The target is a putative 4-hydroxy-4-methyl-2-oxoglutarate aldolase.

Target sequence: MSQAITLERLAALDTNTVSDALDFLGLPGATYGLCPLWDCPKIVGRASTIQLGPKTDAKPAVHLISPVIDAVVTDDRVLVIAGGADGISCWGDILANAARVKSVRGSVIDGLSRDIEGSESIGYPVYGRGVTMISARNRVIQIDSGKPVQMAGVTVHEDDYVIADRCGAVFVPAARIEEVLDLGERIAKRQDGMVAAVRSGRSVAEVMHDKEFEAINSK

Starting nanobody sequence: QVQLVESGGGLVQAGGSLRLSCAASGRNVDSYSLAWFRRAPGKEREFVAAINWNGGYEYYTDSVKGRFTISRDHAKNTVSLQMNSLRPEDTAVYYCAASFSGIRTKEEAYSWGQGTRVTVSA

The two are predicted to dock like this:
């Protein structure tokens, strides 16, 4: 399947449905605590992973994250940023403007952001643990990029699929995306049918039957 | 899947101008990159211009650079191609195309409009 079709299929789902598909398959990927930091639109894309860590004296700091943004040459990237320090921002309006110029879809941060009004004014989606005004300058550096990172206890690899909406962020292993999409689409169709049944006046107890989820299990 | 409808084609004299429009509709339409391709008689579809999903990048094939301008109106979900200084070799059926990723080749596009005919007379 083409990558564009795969991303379109993912965009047609939501984090709830993708999380349910992952649960059925016994896969990790759903996170807790990575929430929209403003009234963000839903985002879907492929992970560009970035590992942050505390500043040391051993090596002069390079401006964090900016080399990854400068290297973007496609328009399907989501920045996936791990290693934020308590109370310290690792995202702000300069980075958001640079990422938008590069058509980055948004940022998902295991950490904090500053300059939320700046990100919101340009429509740049930022998901994370919360907000702070305290700068990363002289406190946090970029350790690595393109390597596996930990996002709220979930391992995310470069090019893994990302979906984020009002309920948070979910990551899908690139190798399992077709399987997750096939199942997620069946789940979504069944959920649409159940909602329609309830709206038509059927008993919610009858509609909410465990057999509906067991049918998904039958493959 | 996104639906695409082109309009604005017609007959124009060499040196003239024409503005093509493509109305895009469907789920997640704002997430699509949009492009114009054209097919001259007896030839394959060729890339003309593209604009990415947020309007941050515009791309043009060399033969139209400086003469054609692609633009996007997110409020109306339309993409336009302003064609100035038209030449007889610009005669073609022009197609709107869409993809969830950048478009520079016909293989990268997977949704297509029906096309609109442009004829440039000598």
């Amino acid at each position: 399947m083409s990558q564009a079709i795969t991303l379109e299929r993912l965009a047609a789902l939501d984090t709830n449905t993708v999380s349910d598909a992952l649960d059925f398959l016994g896969l990790p990927g759903a996170t807790y605590g990575l929430c929209p930091l403003w009234d963000c639109p839903k985002i879907v894309g492929r992970a560009s992973t970035i590992q942050l860590g505390p500043k040391t004296d051993a090596k002069p700091a390079v401006h964090l994250i900016s080399p990854v943004i400068d290297a973007v040459v496609t328009d399907d990237r989501v920045l996936v940023i791990a290693g934020g320090a308590d109370g310290i921002s690792c995202w702000g309006d300069i980075l958001a403007n640079a990422a938008r110029v590069k058509s980055v879809r948004g940022s998902v941060i295991d950490g904090l952001s500053r300059d939320i009004e700046g990100s919101e004014s340009i429509g740049y989606p930022v998901y994370g643990r919360g907000v702070t005004m305290i700068s990363a300058r002289n406190r946090v550096i970029q350790i690595d990029s393109g390597k596996p990172v930990q996002m709220a206890g979930v391992t995310v690899h470069e090019d893994d699929y990302v979906i984020a909406d009002r309920c948070g962020a979910v990551f899908v292993p690139a190798a399992r995306i077709e399987e997750v999409l096939d199942l997620g689409e069946r789940i979504a169709k069944r959920q649409d049918g159940m909602v329609a049944a309830v709206r038509s006046g059927r008993s919610v107890a009858e509609v909410m039957h465990d057999k509906e989820f067991e049918a998904i299990n039958s493959k | 899947q996104v639906q695409l409808v082109e309009s604005g084609g017609g007959l124009v004299q060499a040196g003239g101008s024409l503005r093509l429009s493509c109305a895009a509709s469907g789920r997640n339409v704002d997430s699509y990159s949009l492009a114009w391709f054209r097919r001259a008689p007896g030839k394959e579809r060729e890339f003309v211009a593209a604009i990415n999903w947020n309007g941050g990048y515009e791309y043009y094939t060399d033969s139209v650079k400086g003469r054609f301008t692609i633009s996007r109106d997110h409020a109306k979900n339309t993409v336009s191609l302003q064609m100035n200084s038209l030449r007889p070799e610009d005669t073609a059926v022009y197609y709107c195309a869409a993809s969830f990723s950048g478009i520079r080749t016909k293989e990268e596009a997977y949704s297509w409009g029906q096309g609109t005919r442009v004829t440039v007379s000598a």

All structures and binding effects here are computational predictions, not experimental measurements.

Carrying isoleucine in place of Ser99 in CDR3 (chains are numbered sequentially), the binder forms a weaker predicted interaction than its parent, the best design so far. The serine only grazes target Ala4, and the variant cannot be placed confidently on the target. Crowding by the branched side chain is one possible cause.

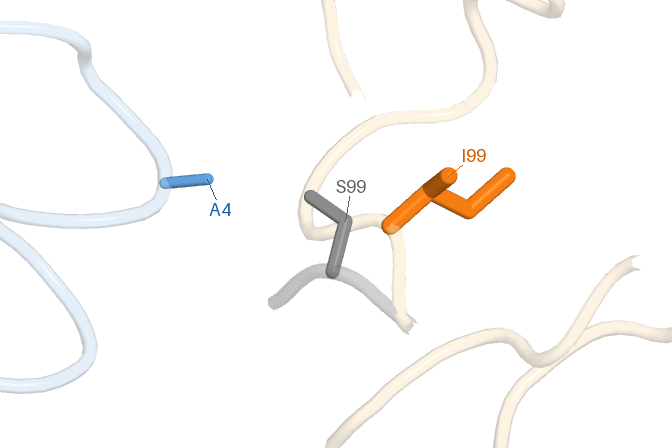
Isoleucine (orange) in place of Ser99 (gray), laid onto the parent's pose, with target Ala4 in blue. The close-ups each come from a single predicted structure, whose polar contacts are dashed; the text counts only contacts that most of the models share.

Glutamate in place of Tyr32 in CDR1, with aspartate in place of Gly102 in CDR3, seems to hurt predicted binding. In the parent, Tyr32 lies against target Glu8 and hydrogen-bonds to it, while the Gly102 backbone bonds to target Asp75. The variant's pose is uncertain, but placing acids beside acids plausibly causes repulsion.

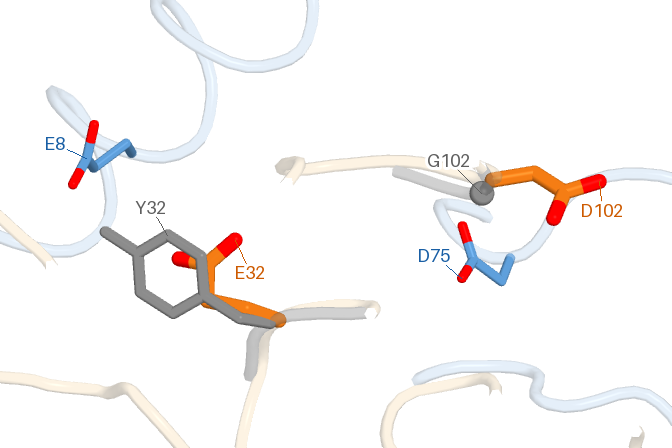
Glutamate at 32 and aspartate at 102, overlaid on the parent's pose, with target Glu8 and Asp75.

In the CDR2 variant with arginine in place of Asn52 and phenylalanine in place of Tyr57, the modelled interaction is weakened. The parent's asparagine hydrogen-bonds to target Ser103, and its tyrosine rests against target Lys102. No dependable pose emerges, and either mutation could be responsible.

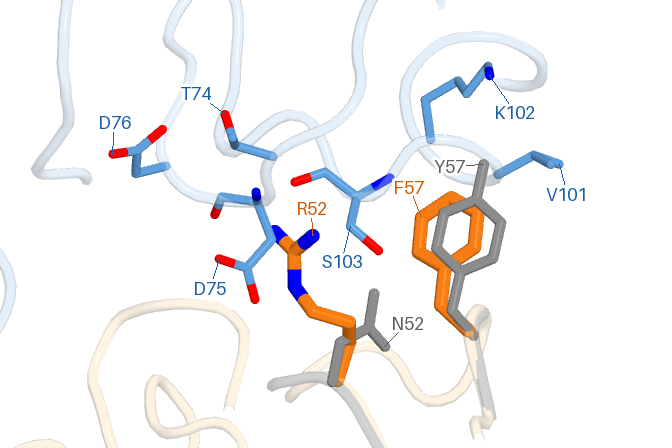
Arginine at 52 and phenylalanine at 57, overlaid on the parent's pose, with target Asp75, Lys102 and Ser103.

When isoleucine is introduced in place of both Asn28 and Ser99, predicted binding declines. Isoleucine's side chain cannot reproduce the hydrogen bond from Asn28, in CDR1, to the backbone of target Ala11. However, the new pose is unresolved, and Ile99 alone already costs predicted affinity.

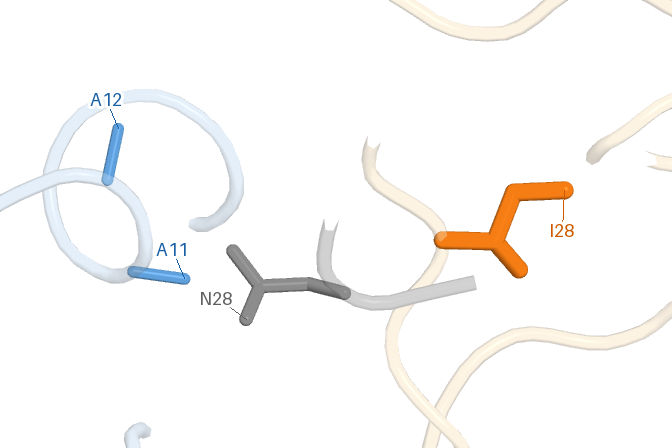
Isoleucine at 28, overlaid on the parent's pose, with target Ala11 and Ala12.

Between the parent and a variant with isoleucine in place of Ser99 and threonine in place of Ser101, the better predicted binder is the parent. Its Ser101 only brushes target Ala4 and Asp75. With Ile99 again present and no reliable pose, the trial says little about threonine.

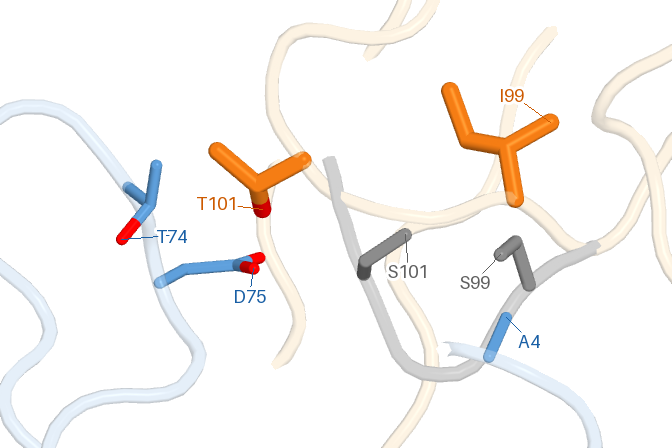
Isoleucine at 99 and threonine at 101, overlaid on the parent's pose, with target Ala4 and Asp75.

Asparagine in place of both Tyr32 and Trp53 gives a predicted loss of affinity. In the parent, Tyr32 meets target Glu8, while Trp53 in CDR2 covers target Asp75, Ser103 and Arg105 and hydrogen-bonds to the Ser103 backbone. The variant's placement is unclear, but small amides probably cannot replace so much aromatic surface.

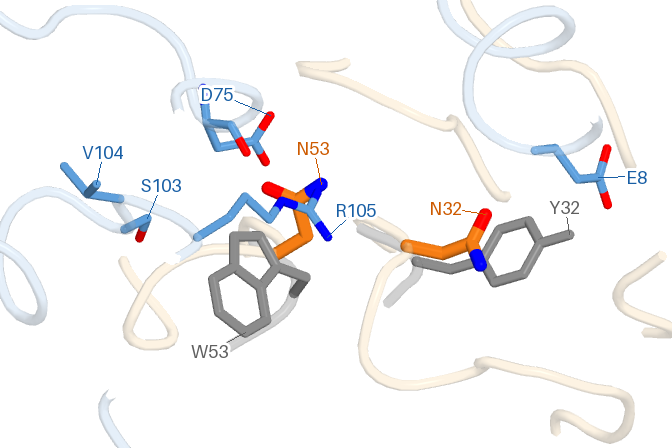
Asparagine at 32 and 53, overlaid on the parent's pose, with target Glu8, Asp75, Ser103 and Arg105.

Carrying threonine in place of Gly56 in CDR2 and arginine in place of Ser101, the binder roughly matches the parent in predicted affinity. Gly56 only skims target Val101 and Ser103, whereas threonine contacts target Arg100 and hydrogen-bonds to Ser103. Arginine reaches target Ala4, but binder Tyr110 loses that contact, perhaps offsetting the additions. The starting design remains the parent.

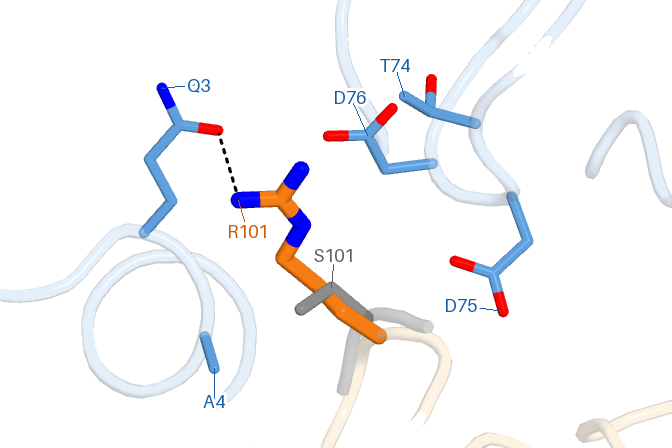
Arginine in place of Ser101, with target Gln3, Ala4, Asp75 and Asp76.

Valine in place of Gly56, with leucine in place of Ser101, seems to help predicted binding greatly. Both positions were scarcely engaged. Now valine meets target Val101, and leucine nestles among target Gln3, Ala4, Leu7, Asp75 and Asp76. Nonpolar burial probably outweighs the loss of binder Ser33's hydrogen bond to Asp75 and of Tyr110's contacts with target Glu8; that tyrosine now bonds to target Ser2. Neither mutation is isolated, and both are carried forward.

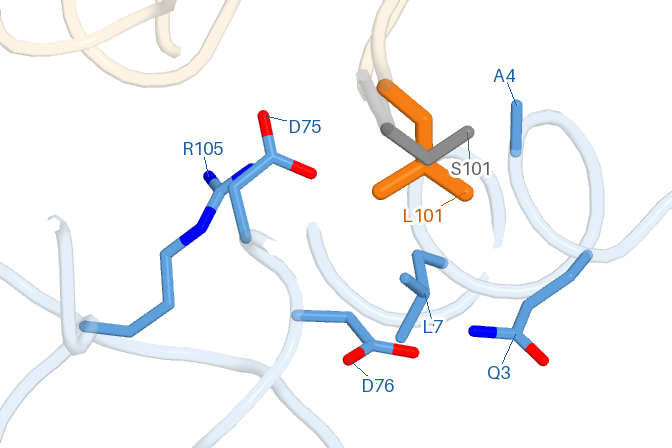
Leucine in place of Ser101, with target Gln3, Ala4, Leu7, Asp75 and Asp76.

In the variant with arginine in place of Tyr32, the computed interaction is weakened. A salt bridge to target Glu8 replaces tyrosine's packing and hydrogen bond, but binder Phe100 loses contact with target Ala4 and Glu8. The charge pair apparently does not repay the disturbed packing.

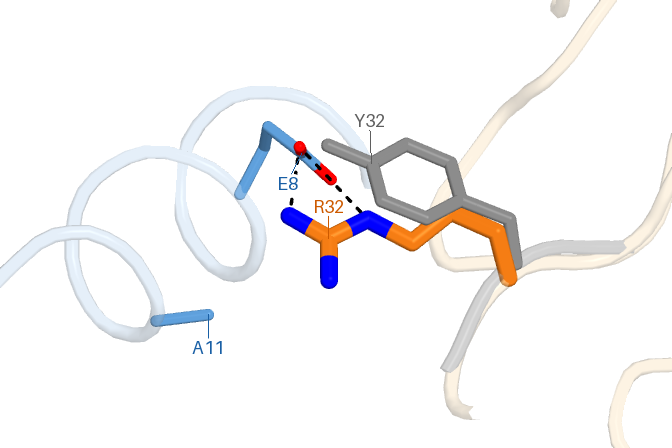
Arginine in place of Tyr32, with target Glu8 and Ala11.

When lysine is introduced in place of Tyr57, predicted binding improves. In this parent, tyrosine hydrogen-bonds to the backbone of target Val101. Lysine instead forms a salt bridge with target Asp75, which also gains a hydrogen bond from binder Asn52. A flexible cation seems well suited to this acidic loop residue, and the mutation is kept.

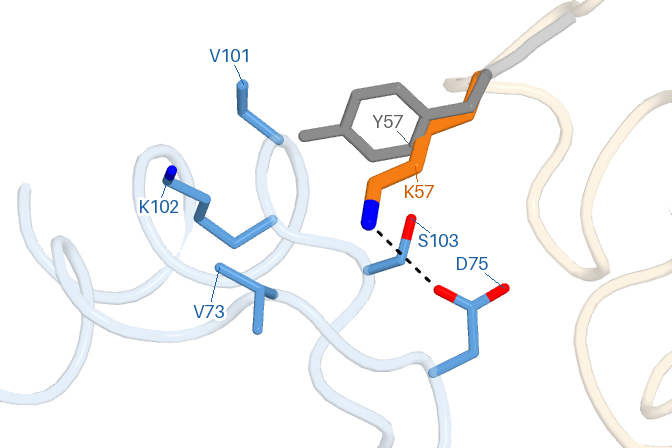
Lysine in place of Tyr57, with target Asp75, Val101 and Lys102.

Between the parent and a variant with tyrosine in place of Asn52, the better predicted binder is the parent, by far. Asparagine hydrogen-bonds to target Asp75 and Ser103, whereas tyrosine merely leans on Asp75. Binder Trp53 and Asn54 also lose their hydrogen bonds to Ser103, suggesting that the ring disrupts a closely fitted polar network.

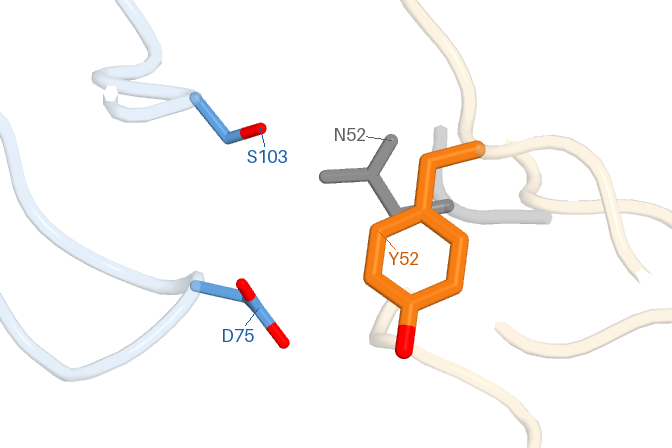
Tyrosine in place of Asn52, with target Asp75 and Ser103.

Tyrosine in place of Ser31 in CDR1, with histidine in place of Phe100 in CDR3, gives a large predicted loss of affinity. Both original residues hydrogen-bond through their backbones to target Arg105, and the phenylalanine also packs against target Ala4, Leu7, Glu8, Ala11, Val44 and Arg105. Histidine may be too polar here, but the pose is unreliable and tyrosine could also be responsible.

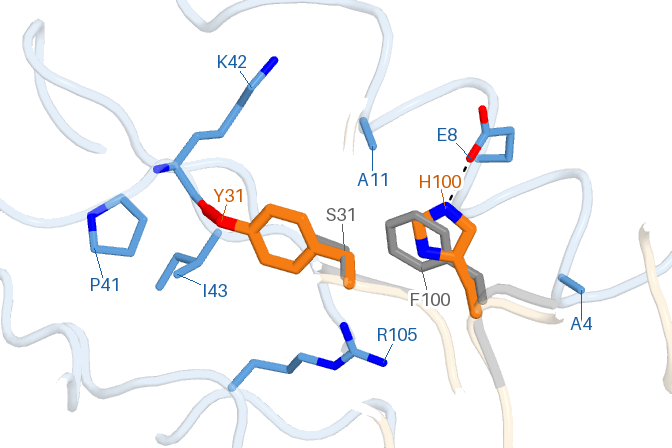
Tyrosine at 31 and histidine at 100, with target Ala4, Glu8, Ala11 and Arg105.

Carrying lysine in place of Tyr110 in CDR3, the binder forms a predicted interaction about equal to the parent's. The hydrogen bond to target Ser2 disappears while packing against target Ala4 and Ile5 persists, so that bond and the ring appear dispensable. The parent stays unchanged.

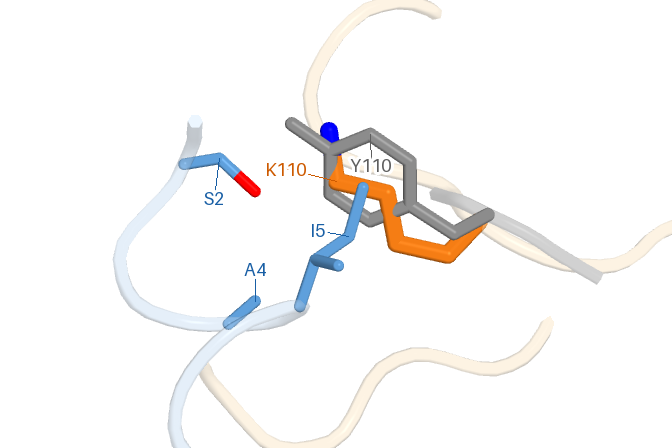
Lysine in place of Tyr110, with target Ser2, Ala4 and Ile5.

Asparagine in place of Gly102, with threonine in place of Tyr110, seems to help predicted binding. Threonine trades tyrosine's contacts with target Ser2, Ala4 and Ile5 for packing and a hydrogen bond at target Glu8. That glutamate also gains a bond from the binder's Phe100 backbone and loses one from Tyr32. Asparagine just brushes target Asp75, where this parent's glycine has no stable contact. The rearrangement around Glu8 may explain the gain, though neither mutation is tested alone. Both are kept.

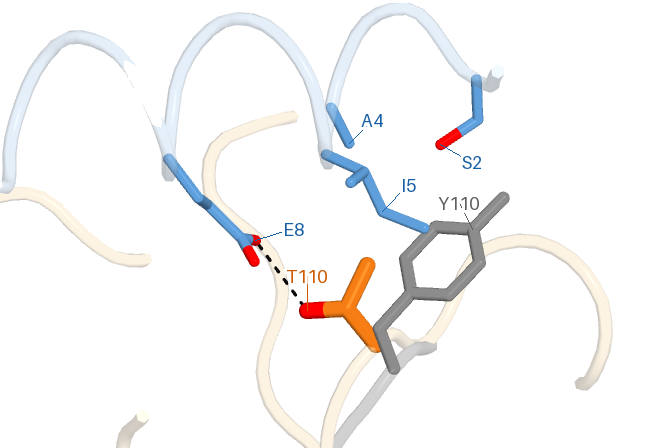
Threonine in place of Tyr110, with target Ser2, Ala4, Ile5 and Glu8.

In the variant with tryptophan in place of Lys57 and glutamine in place of Ser99, the modelled interaction is greatly weakened. Tryptophan hydrogen-bonds to target Ser103, but target Asp75 loses both its salt bridge and its bond from binder Asn52. Glutamine presses against target Ala4, and the binder's Phe100 backbone releases target Glu8. Either disturbance could contribute.

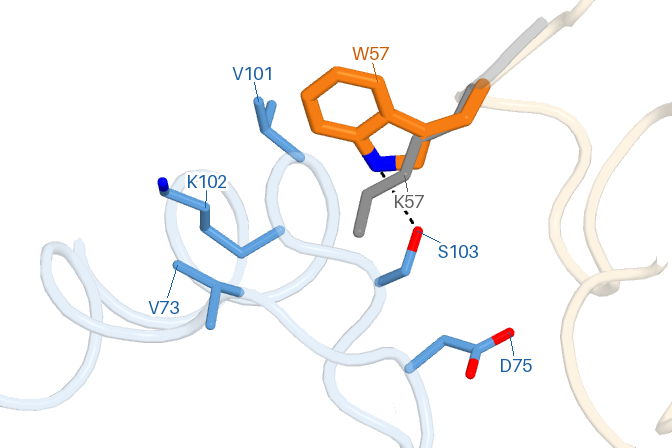
Tryptophan in place of Lys57, with target Asp75 and Ser103.

When glutamate is introduced in place of Ser31 and arginine in place of Ser99, predicted binding declines. A salt bridge to target Arg105 replaces the Ser31 backbone bond, and the new arginine packs against target Ala4. Although other contacts form, hydrogen bonds from binder Trp53 to target Ser103 and from binder Phe100 to target Glu8 are lost, which may outweigh them.

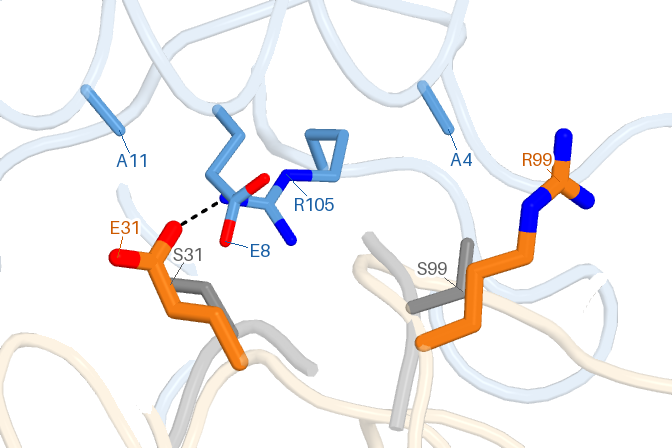
Glutamate at 31 and arginine at 99, with target Ala4, Glu8, Ala11 and Arg105.

The best design overall carries Val56, Lys57, Leu101, Asn102 and Thr110. It has a confidently modelled interface and is predicted to bind far better than the starting nanobody.

Final sequence: QVQLVESGGGLVQAGGSLRLSCAASGRNVDSYSLAWFRRAPGKEREFVAAINWNGVKEYYTDSVKGRFTISRDHAKNTVSLQMNSLRPEDTAVYYCAASFLNIRTKEEATSWGQGTRVTVSA

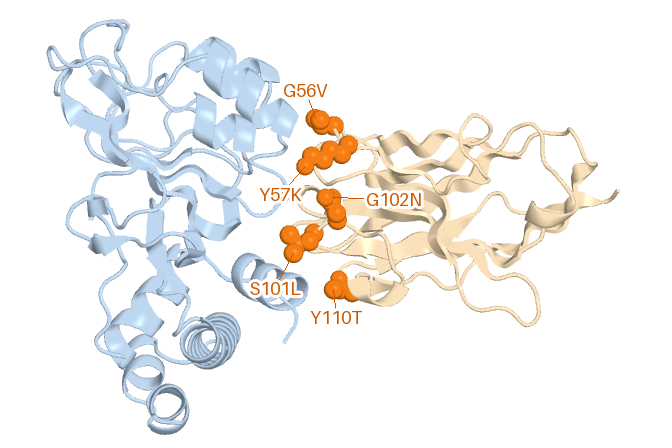
The final complex, with the target pale blue, the binder pale orange and side chains that differ from the start as orange spheres.

The predictions favor a binder that sets hydrophobic CDR3 side chains, Phe100 and Leu101, against the target helix around Ala4, Leu7 and Ala11. Leucine's benefit is seen only together with Val56, which covers target Val101. In CDR2, they favor a compact hydrogen-bonding residue at 52 and lysine at 57 facing target Asp75, while Trp53 and Asn54 hold the loop around target Ser103. Target Glu8 is well served by neutral partners, an aromatic Tyr32 and a small polar Thr110, the latter tested only alongside Asn102. Binder Arg27, Asn28 and Ser31 add hydrogen bonds to target Ala12, Ala11 and Arg105, respectively.

The predictions disfavor a bulky ring at 52, arginine at 32 and isoleucine at 99. Paired mutations caution, less directly, against other large residues at 99, acids at 32 and 102, and replacing Ser31, Trp53 or Phe100. A new salt bridge appears worthwhile only when the surrounding packing and hydrogen bonds survive it.